A minibinder against a Fluviicola heavy-metal-associated domain-containing protein

The starting design is a helical minibinder of 77 residues that lays its third helix across the strands and neighbouring loops of its target, a heavy-metal-associated domain-containing protein from Fluviicola. All structures and binding effects here are computed rather than measured, and may be mistaken.

The target sequence, possibly a single domain of the protein: MIKLLLAILAFTTIGFSAYSQQSDLDGSKRYIKIIIDSEVSSEAQSEITNAFKQIPGVKTSRMDNTTHIFLGIYEPNENLLEQTFTNWFTNHGYEIACYYDAVYTEGAMINLSKNNCR

The starting binder: NQLEQYLIAKKIFEKYAVPRMKKARTEAAYEKVGQEVIPIVEKKAKAAGFNEEDISNIKDYFWVMVDELAEKLLAAQ

The predicted pose of the binder on its target:
């Protein structure tokens, strides 16, 4: 099943390869995942998701209430670094259980859990 | 593994999200499509044998794809 799915997707994605397999274009792009150690209400989810959307260089800002994992995709600069995200959470009273920050490459994002944090 | 998680997210995104996003014209509408497809991502990933941590990563890939297409569609208007 999974191997057939991979083969089918590979054949059908030639026209869309620009956003699925472009590791060279993403050399400066990073991702950060942050696990929050407490429940996140719908209102808090919206606040977190919107907190970073307006910052130039942020491409994705998503808070998942089910897993309590935040995802940020960003192009770093002197005003947009890993601590931009982690400081925001701590300054707003959230407890960070775990986080991971790395270069973004399609197909290589880790499954973040408390077992594979820094 | 991570590539398999990326590819299942892409399959679901292309089948269930892209057609509706191409008919929409606003950031709010793109967000709505993503939110409505997320349960399908969860259900199909679970049926394919992925665990909760993998499903979280699959949803993350899905959202990146939504956000990238939304940016392109908004710019093309």

Along helix 3, binder Asp60 pairs with target Lys33, binder Trp63 and Asp67 meet target Arg62, and binder Val64 rests against target Ile73. Binder Asn57 and Tyr61 hydrogen-bond to the target loop running from Gly107 to Asn111, which helix 1 also touches. From helix 2, binder Glu31 reaches target Arg62. Each mutant is made from the best design so far, the incumbent, and every swap is in the binder.

1. Lys11 to Val replaces a helix 1 residue that has no lasting contact with the target. The resulting complex is likely no tighter or looser than the incumbent's. Valine finds no partner either, which probably explains the indifference, and the starting design stays.

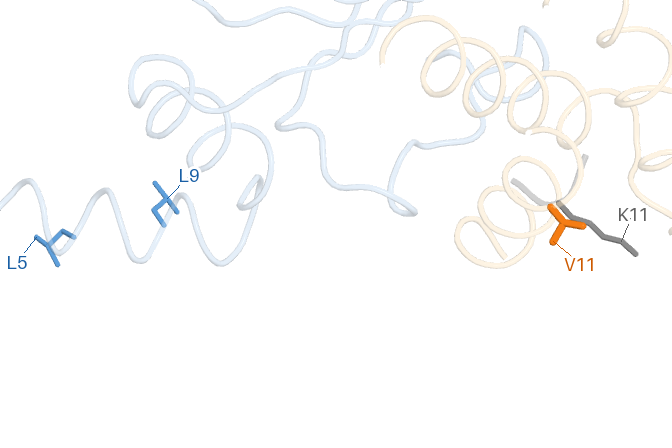
Lys11 to Val, with the old side chain gray, the new one orange, and target Leu5 and Leu9 blue. Here and below, any dashes link polar atoms that lie close in one sampled model; the text follows the consensus of the predictions, so the two can differ.

2. Gln2 to Asn in helix 1 comes with Trp63 to Tyr in helix 3; the old residues lie against target Ala108 and Arg62, respectively. The interaction is predicted to lose strength, and both swaps are dropped. Asn2 hydrogen-bonds to the backbone of target Met109, and Tyr63 still meets target Arg62, but binder Glu31 loses its salt bridge to that arginine. The smaller ring may position the arginine less well, though the swaps cannot be separated.

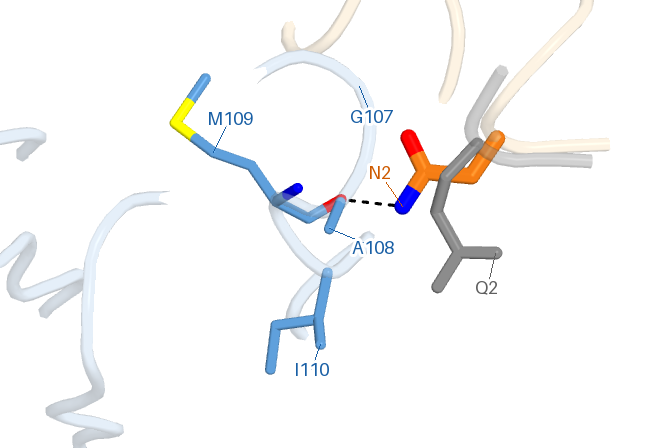
Gln2 to Asn, beside target Gly107, Ala108, Met109 and Ile110.

3. Glu4 to Lys and Glu14 to Leu both fall in helix 1, where Glu4 has no regular partner and Glu14 only grazes target Phe16. Predicted affinity is maintained, and the incumbent stays. Neither new side chain engages the target, so these charges seem to matter little.

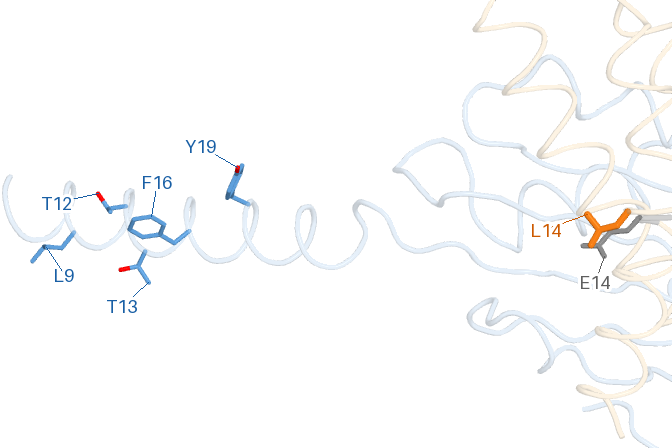
Glu14 to Leu, with target Leu9, Thr12, Thr13, Phe16 and Tyr19.

4. Glu14 to Phe is paired with Asp67 to Gln. Glu14 is peripheral, whereas Asp67, in helix 3, hydrogen-bonds to target Thr60 and forms a salt bridge with target Arg62. The modelled complex is likely looser than the incumbent's, so neither is kept. Phe14 makes no stable contact, Gln67 keeps the hydrogen bond without the salt bridge, and the binder shifts on the target. Either swap could be responsible.

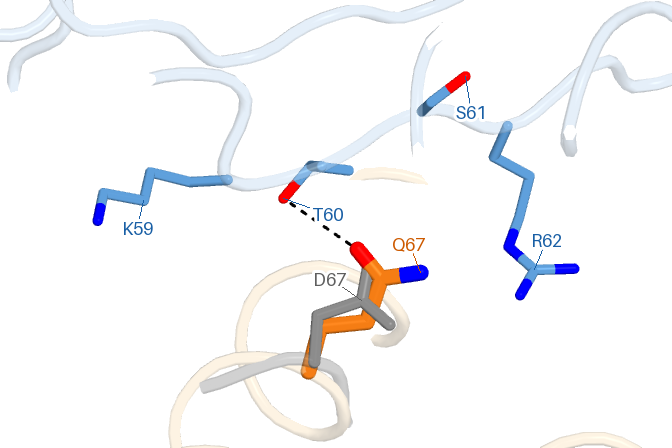
Asp67 to Gln, with target Lys59, Thr60, Ser61 and Arg62.

5. Asp67 to Pro, alone, removes the same links to target Thr60 and Arg62. The interaction is expected to keep its strength, and the incumbent stands. Proline merely brushes target Lys59 and Thr60, the binder shifts, and its Ser56 leaves target Thr67. The contacts do not explain this tolerance of a residue that usually strains helices, but it argues against blaming the previous result on the lost salt bridge alone.

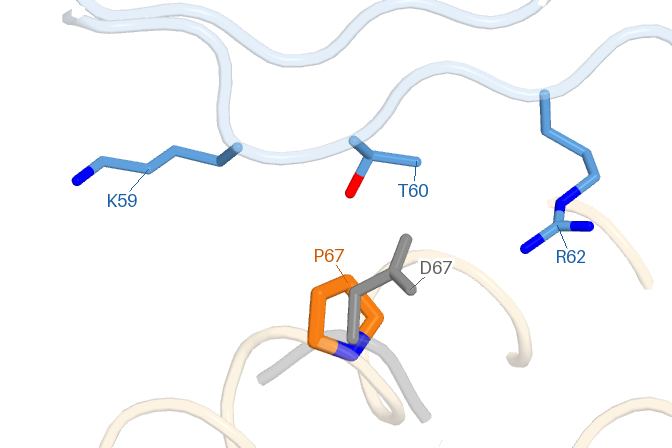
Asp67 to Pro, with target Lys59, Thr60 and Arg62.

6. Tyr6 to Leu replaces a helix 1 ring lying against target Glu106 and Gly107. Computed affinity holds level, and the tyrosine stays. Leucine covers the same residues, and binder Glu68 no longer sits near the like charge of target Glu106. An aliphatic side chain apparently serves as well as a ring here.

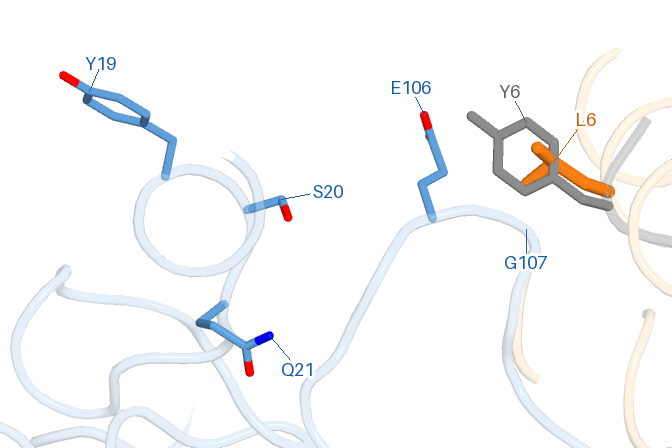
Tyr6 to Leu, with target residues including Glu106 and Gly107.

7. Gln2 to Glu changes the residue touching target Ala108, while Glu52 to Ile changes a helix 3 residue without a steady partner. The complex is predicted to be tighter, and this mutant becomes the incumbent. Glu2 lies against target Met109 and Ile110, and Ile52 meets target Thr66, although binder Asn57 loses its hydrogen bond to target Asn111. Isoleucine suits a threonine's methyl group, and added packing at either site could account for the gain.

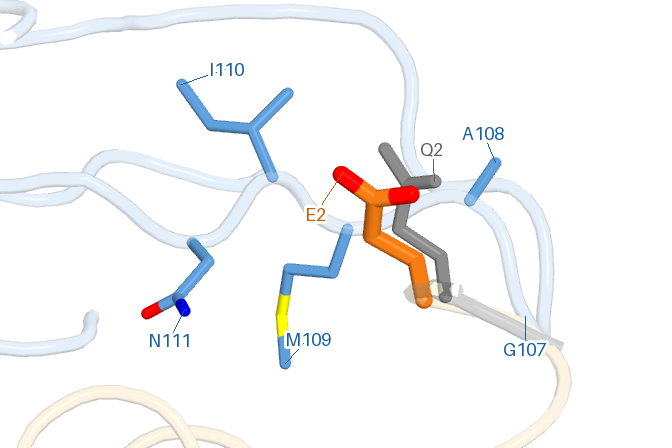
Gln2 to Glu, beside the target segment from Gly107 to Asn111.

8. Leu3 to Thr accompanies Glu31 to Tyr. Leu3, in helix 1, shares a backbone hydrogen bond with target Gly107, and Glu31, in helix 2, pairs with target Arg62. The modelled interaction loses a great deal of strength, and the pair is discarded. Thr3 scarcely reaches target Gly107, Tyr31 only skims target Lys53, and binder Asp67 also loses its bridge to the arginine. Both the loosened loop contact and the broken ion pairs are plausible causes.

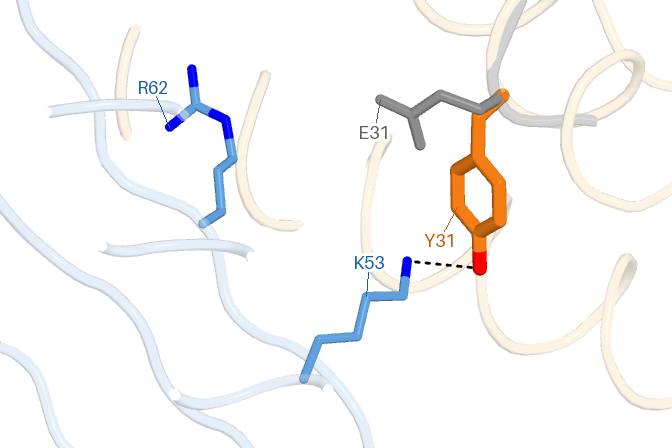
Glu31 to Tyr, with target Lys53 and Arg62.

9. Tyr6 to Thr comes with Asn57 to Phe. In this incumbent, Tyr6 covers target Glu106 and Gly107 and hydrogen-bonds to the former, while Asn57 bonds to target Lys33 and the backbone of target Met109. Predicted affinity decreases, so neither is adopted. Thr6 falls out of contact, and Phe57 lies along target Met109 through Asn111 without hydrogen bonds. Binder Glu2 loses its packing there, though binder Glu31 gains a bridge to target Lys53. Lost polar contacts at either swapped position may explain the decline.

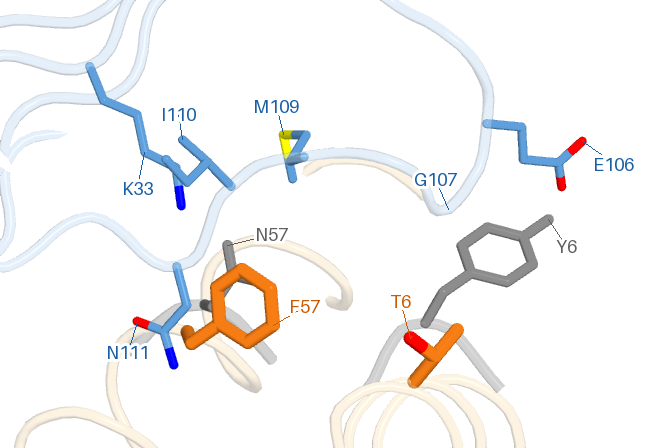
Asn57 to Phe and Tyr6 to Thr, with target Lys33, Glu106, Gly107 and Met109 through Asn111.

10. Lys11 to Glu reverses a helix 1 charge that has no settled target partner. The computed complex is likely no different, and the incumbent remains. Glutamate stays out of contact, as valine did, consistent with a position outside the interface.

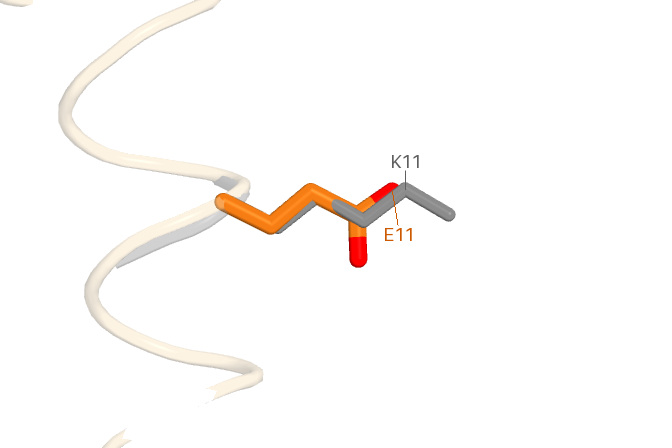
Lys11 to Glu, with no target residue near enough to draw.

11. Glu31 to Tyr, now alone, replaces the helix 2 partner of target Arg62. The interaction is predicted to weaken greatly, and Glu31 is retained. Tyr31 again just grazes target Lys53, and binder Asp67 again loses its salt bridge. The arginine now lies against binder Asp60 and near the like charge of binder Lys59, while binder Asn57 regains its bond to target Asn111. This swap suffices for a large loss, probably because the glutamate both balances and positions the arginine.

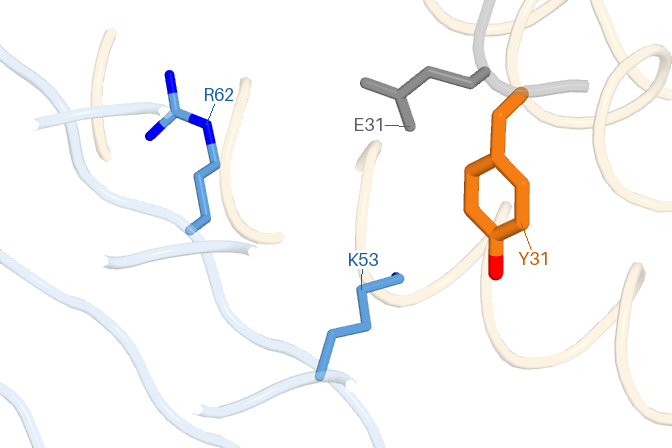
Glu31 to Tyr, beside target Lys53 and Arg62.

12. Asp54 to Glu and Val64 to Ile each add a carbon in helix 3. Asp54 hydrogen-bonds to target Asn111, and Val64 touches target Ile73 and Tyr104. Expected affinity increases, and both swaps enter the incumbent. Glu54 hardly reaches target Asn111, which bonds instead to binder Gln5 and Asn57. Ile64 keeps valine's contacts and adds target Thr60, Leu71 and Met109. Fuller packing of this largely nonpolar patch may help, but so may the rearranged hydrogen bonds.

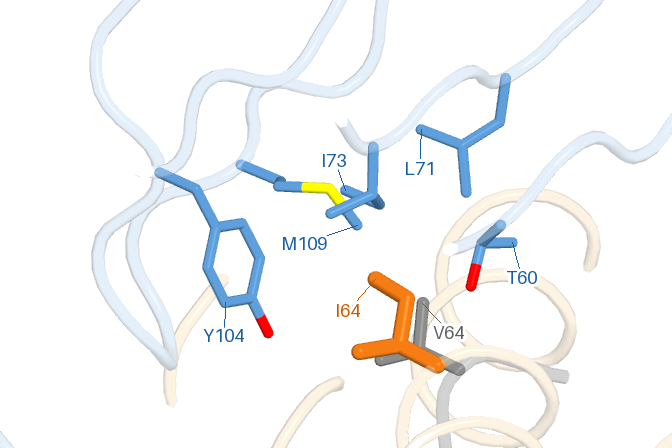
Val64 to Ile, among target Thr60, Leu71, Ile73, Tyr104 and Met109.

13. Ser56 to Asn is combined with Ile64 to Val. Ser56, in helix 3, hydrogen-bonds to target Asp64 and Thr67, and Ile64 fills the patch around target Ile73. The modelled complex is likely as tight as before, leaving the incumbent in place. Asn56 keeps the bond to target Thr67 and adds packing against target Ile69, while Val64 retreats to target Thr60 and Ile73. Either isoleucine's extra reach matters little or Asn56 compensates.

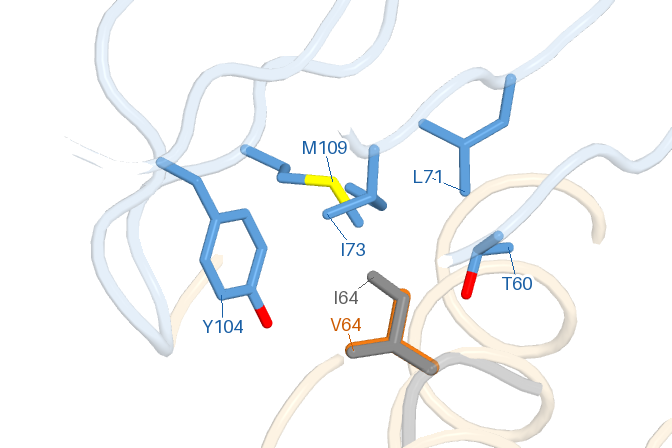
Ile64 to Val, among target Thr60, Leu71, Ile73, Tyr104 and Met109.

14. Asn57 to Asp now accompanies Ile64 to Val at that same patch. Asn57 hydrogen-bonds to target Lys33, Asn111 and the Met109 backbone. The interaction is computed to lose strength, and the mutant is set aside. Val64 recedes as before. Asp57 forms a salt bridge with target Lys33, but binder Asp60 loses its own, and the backbone bond disappears. Since valine was tolerated in the previous mutant, suspicion falls on Asp57, which lacks the amide's hydrogen-bond donor.

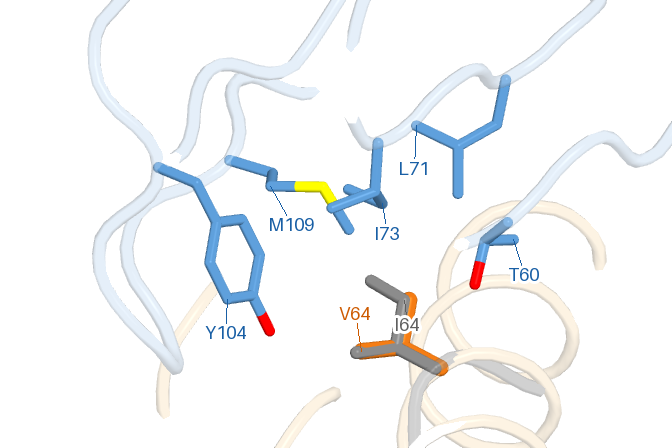
Ile64 to Val, with target Thr60, Leu71, Ile73, Tyr104 and Met109 drawn.

15. Gln5 to Asn shortens a helix 1 side chain that hydrogen-bonds to target Asn111. Predicted affinity is unchanged, and Gln5 stays. Asparagine bonds to the same residue, so either amide appears long enough.

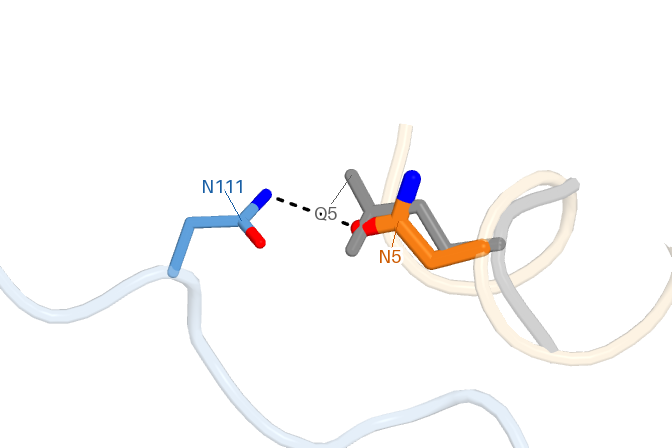
Gln5 to Asn, beside target Asn111.

16. Asp60 to Phe replaces the helix 3 residue that pairs with target Lys33 and touches target Leu71. The complex is predicted to be tighter than the incumbent's, and the swap is kept. The ring settles among target Lys33, Arg62, Asp64, Ile69 and Leu71. Elsewhere, binder Asn57 loses its bond to target Asn111, and binder Tyr61 leaves target Tyr104. Burying nonpolar side chains and the aliphatic stems of charged ones probably outweighs these losses and the missing salt bridge.

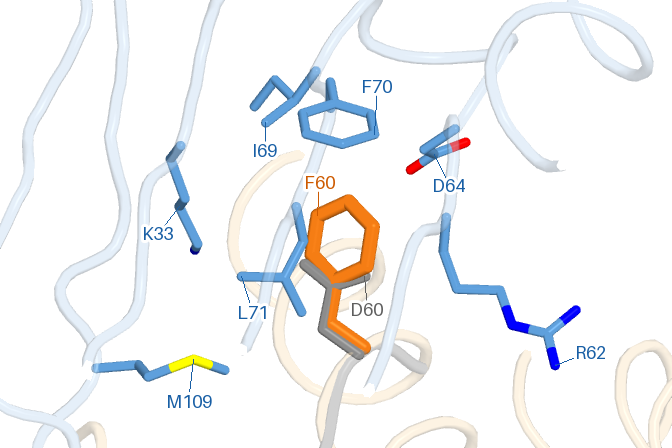
Asp60 to Phe, with target residues including Lys33, Arg62, Asp64, Ile69 and Leu71.

This last mutant is the best overall and is predicted to bind far better than the start. It carries Gln2 to Glu, Glu52 to Ile, Asp54 to Glu, Asp60 to Phe and Val64 to Ile.

Its sequence: NELEQYLIAKKIFEKYAVPRMKKARTEAAYEKVGQEVIPIVEKKAKAAGFNIEEISNIKFYFWIMVDELAEKLLAAQ

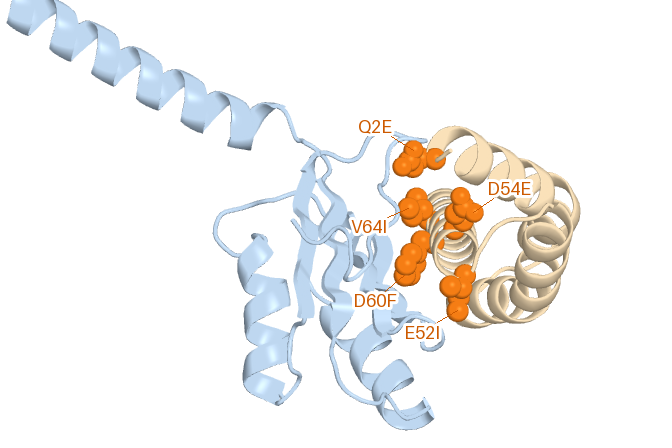
The final complex, with the target pale blue, the binder pale orange, and side chains that differ from the start as orange spheres.

The predictions favor a binder whose third helix offers nonpolar bulk to the target's strands while keeping polar partners around them. The clearest preferences are phenylalanine at binder position 60 and glutamate at 31, which finally bridges target Lys53 and Arg62. Isoleucines at binder positions 52 and 64 fit this picture, though each arrived with another swap and valine at 64 can be tolerated. Paired swaps also suggest keeping the binder's amide at 57, tryptophan at 63, and a sizeable side chain such as tyrosine or leucine at 6. Binder Tyr61 grips the backbone of target Gly107 through Met109, but its contribution is untested.

Binder positions 4 and 11 appear indifferent, position 5 accepts either amide, and the salt bridge from 67 seems dispensable. The predictions disfavor, tentatively, a ring or an acid at binder position 57 and, most strongly, trading Glu31 for a tyrosine that cannot answer the charge of target Arg62.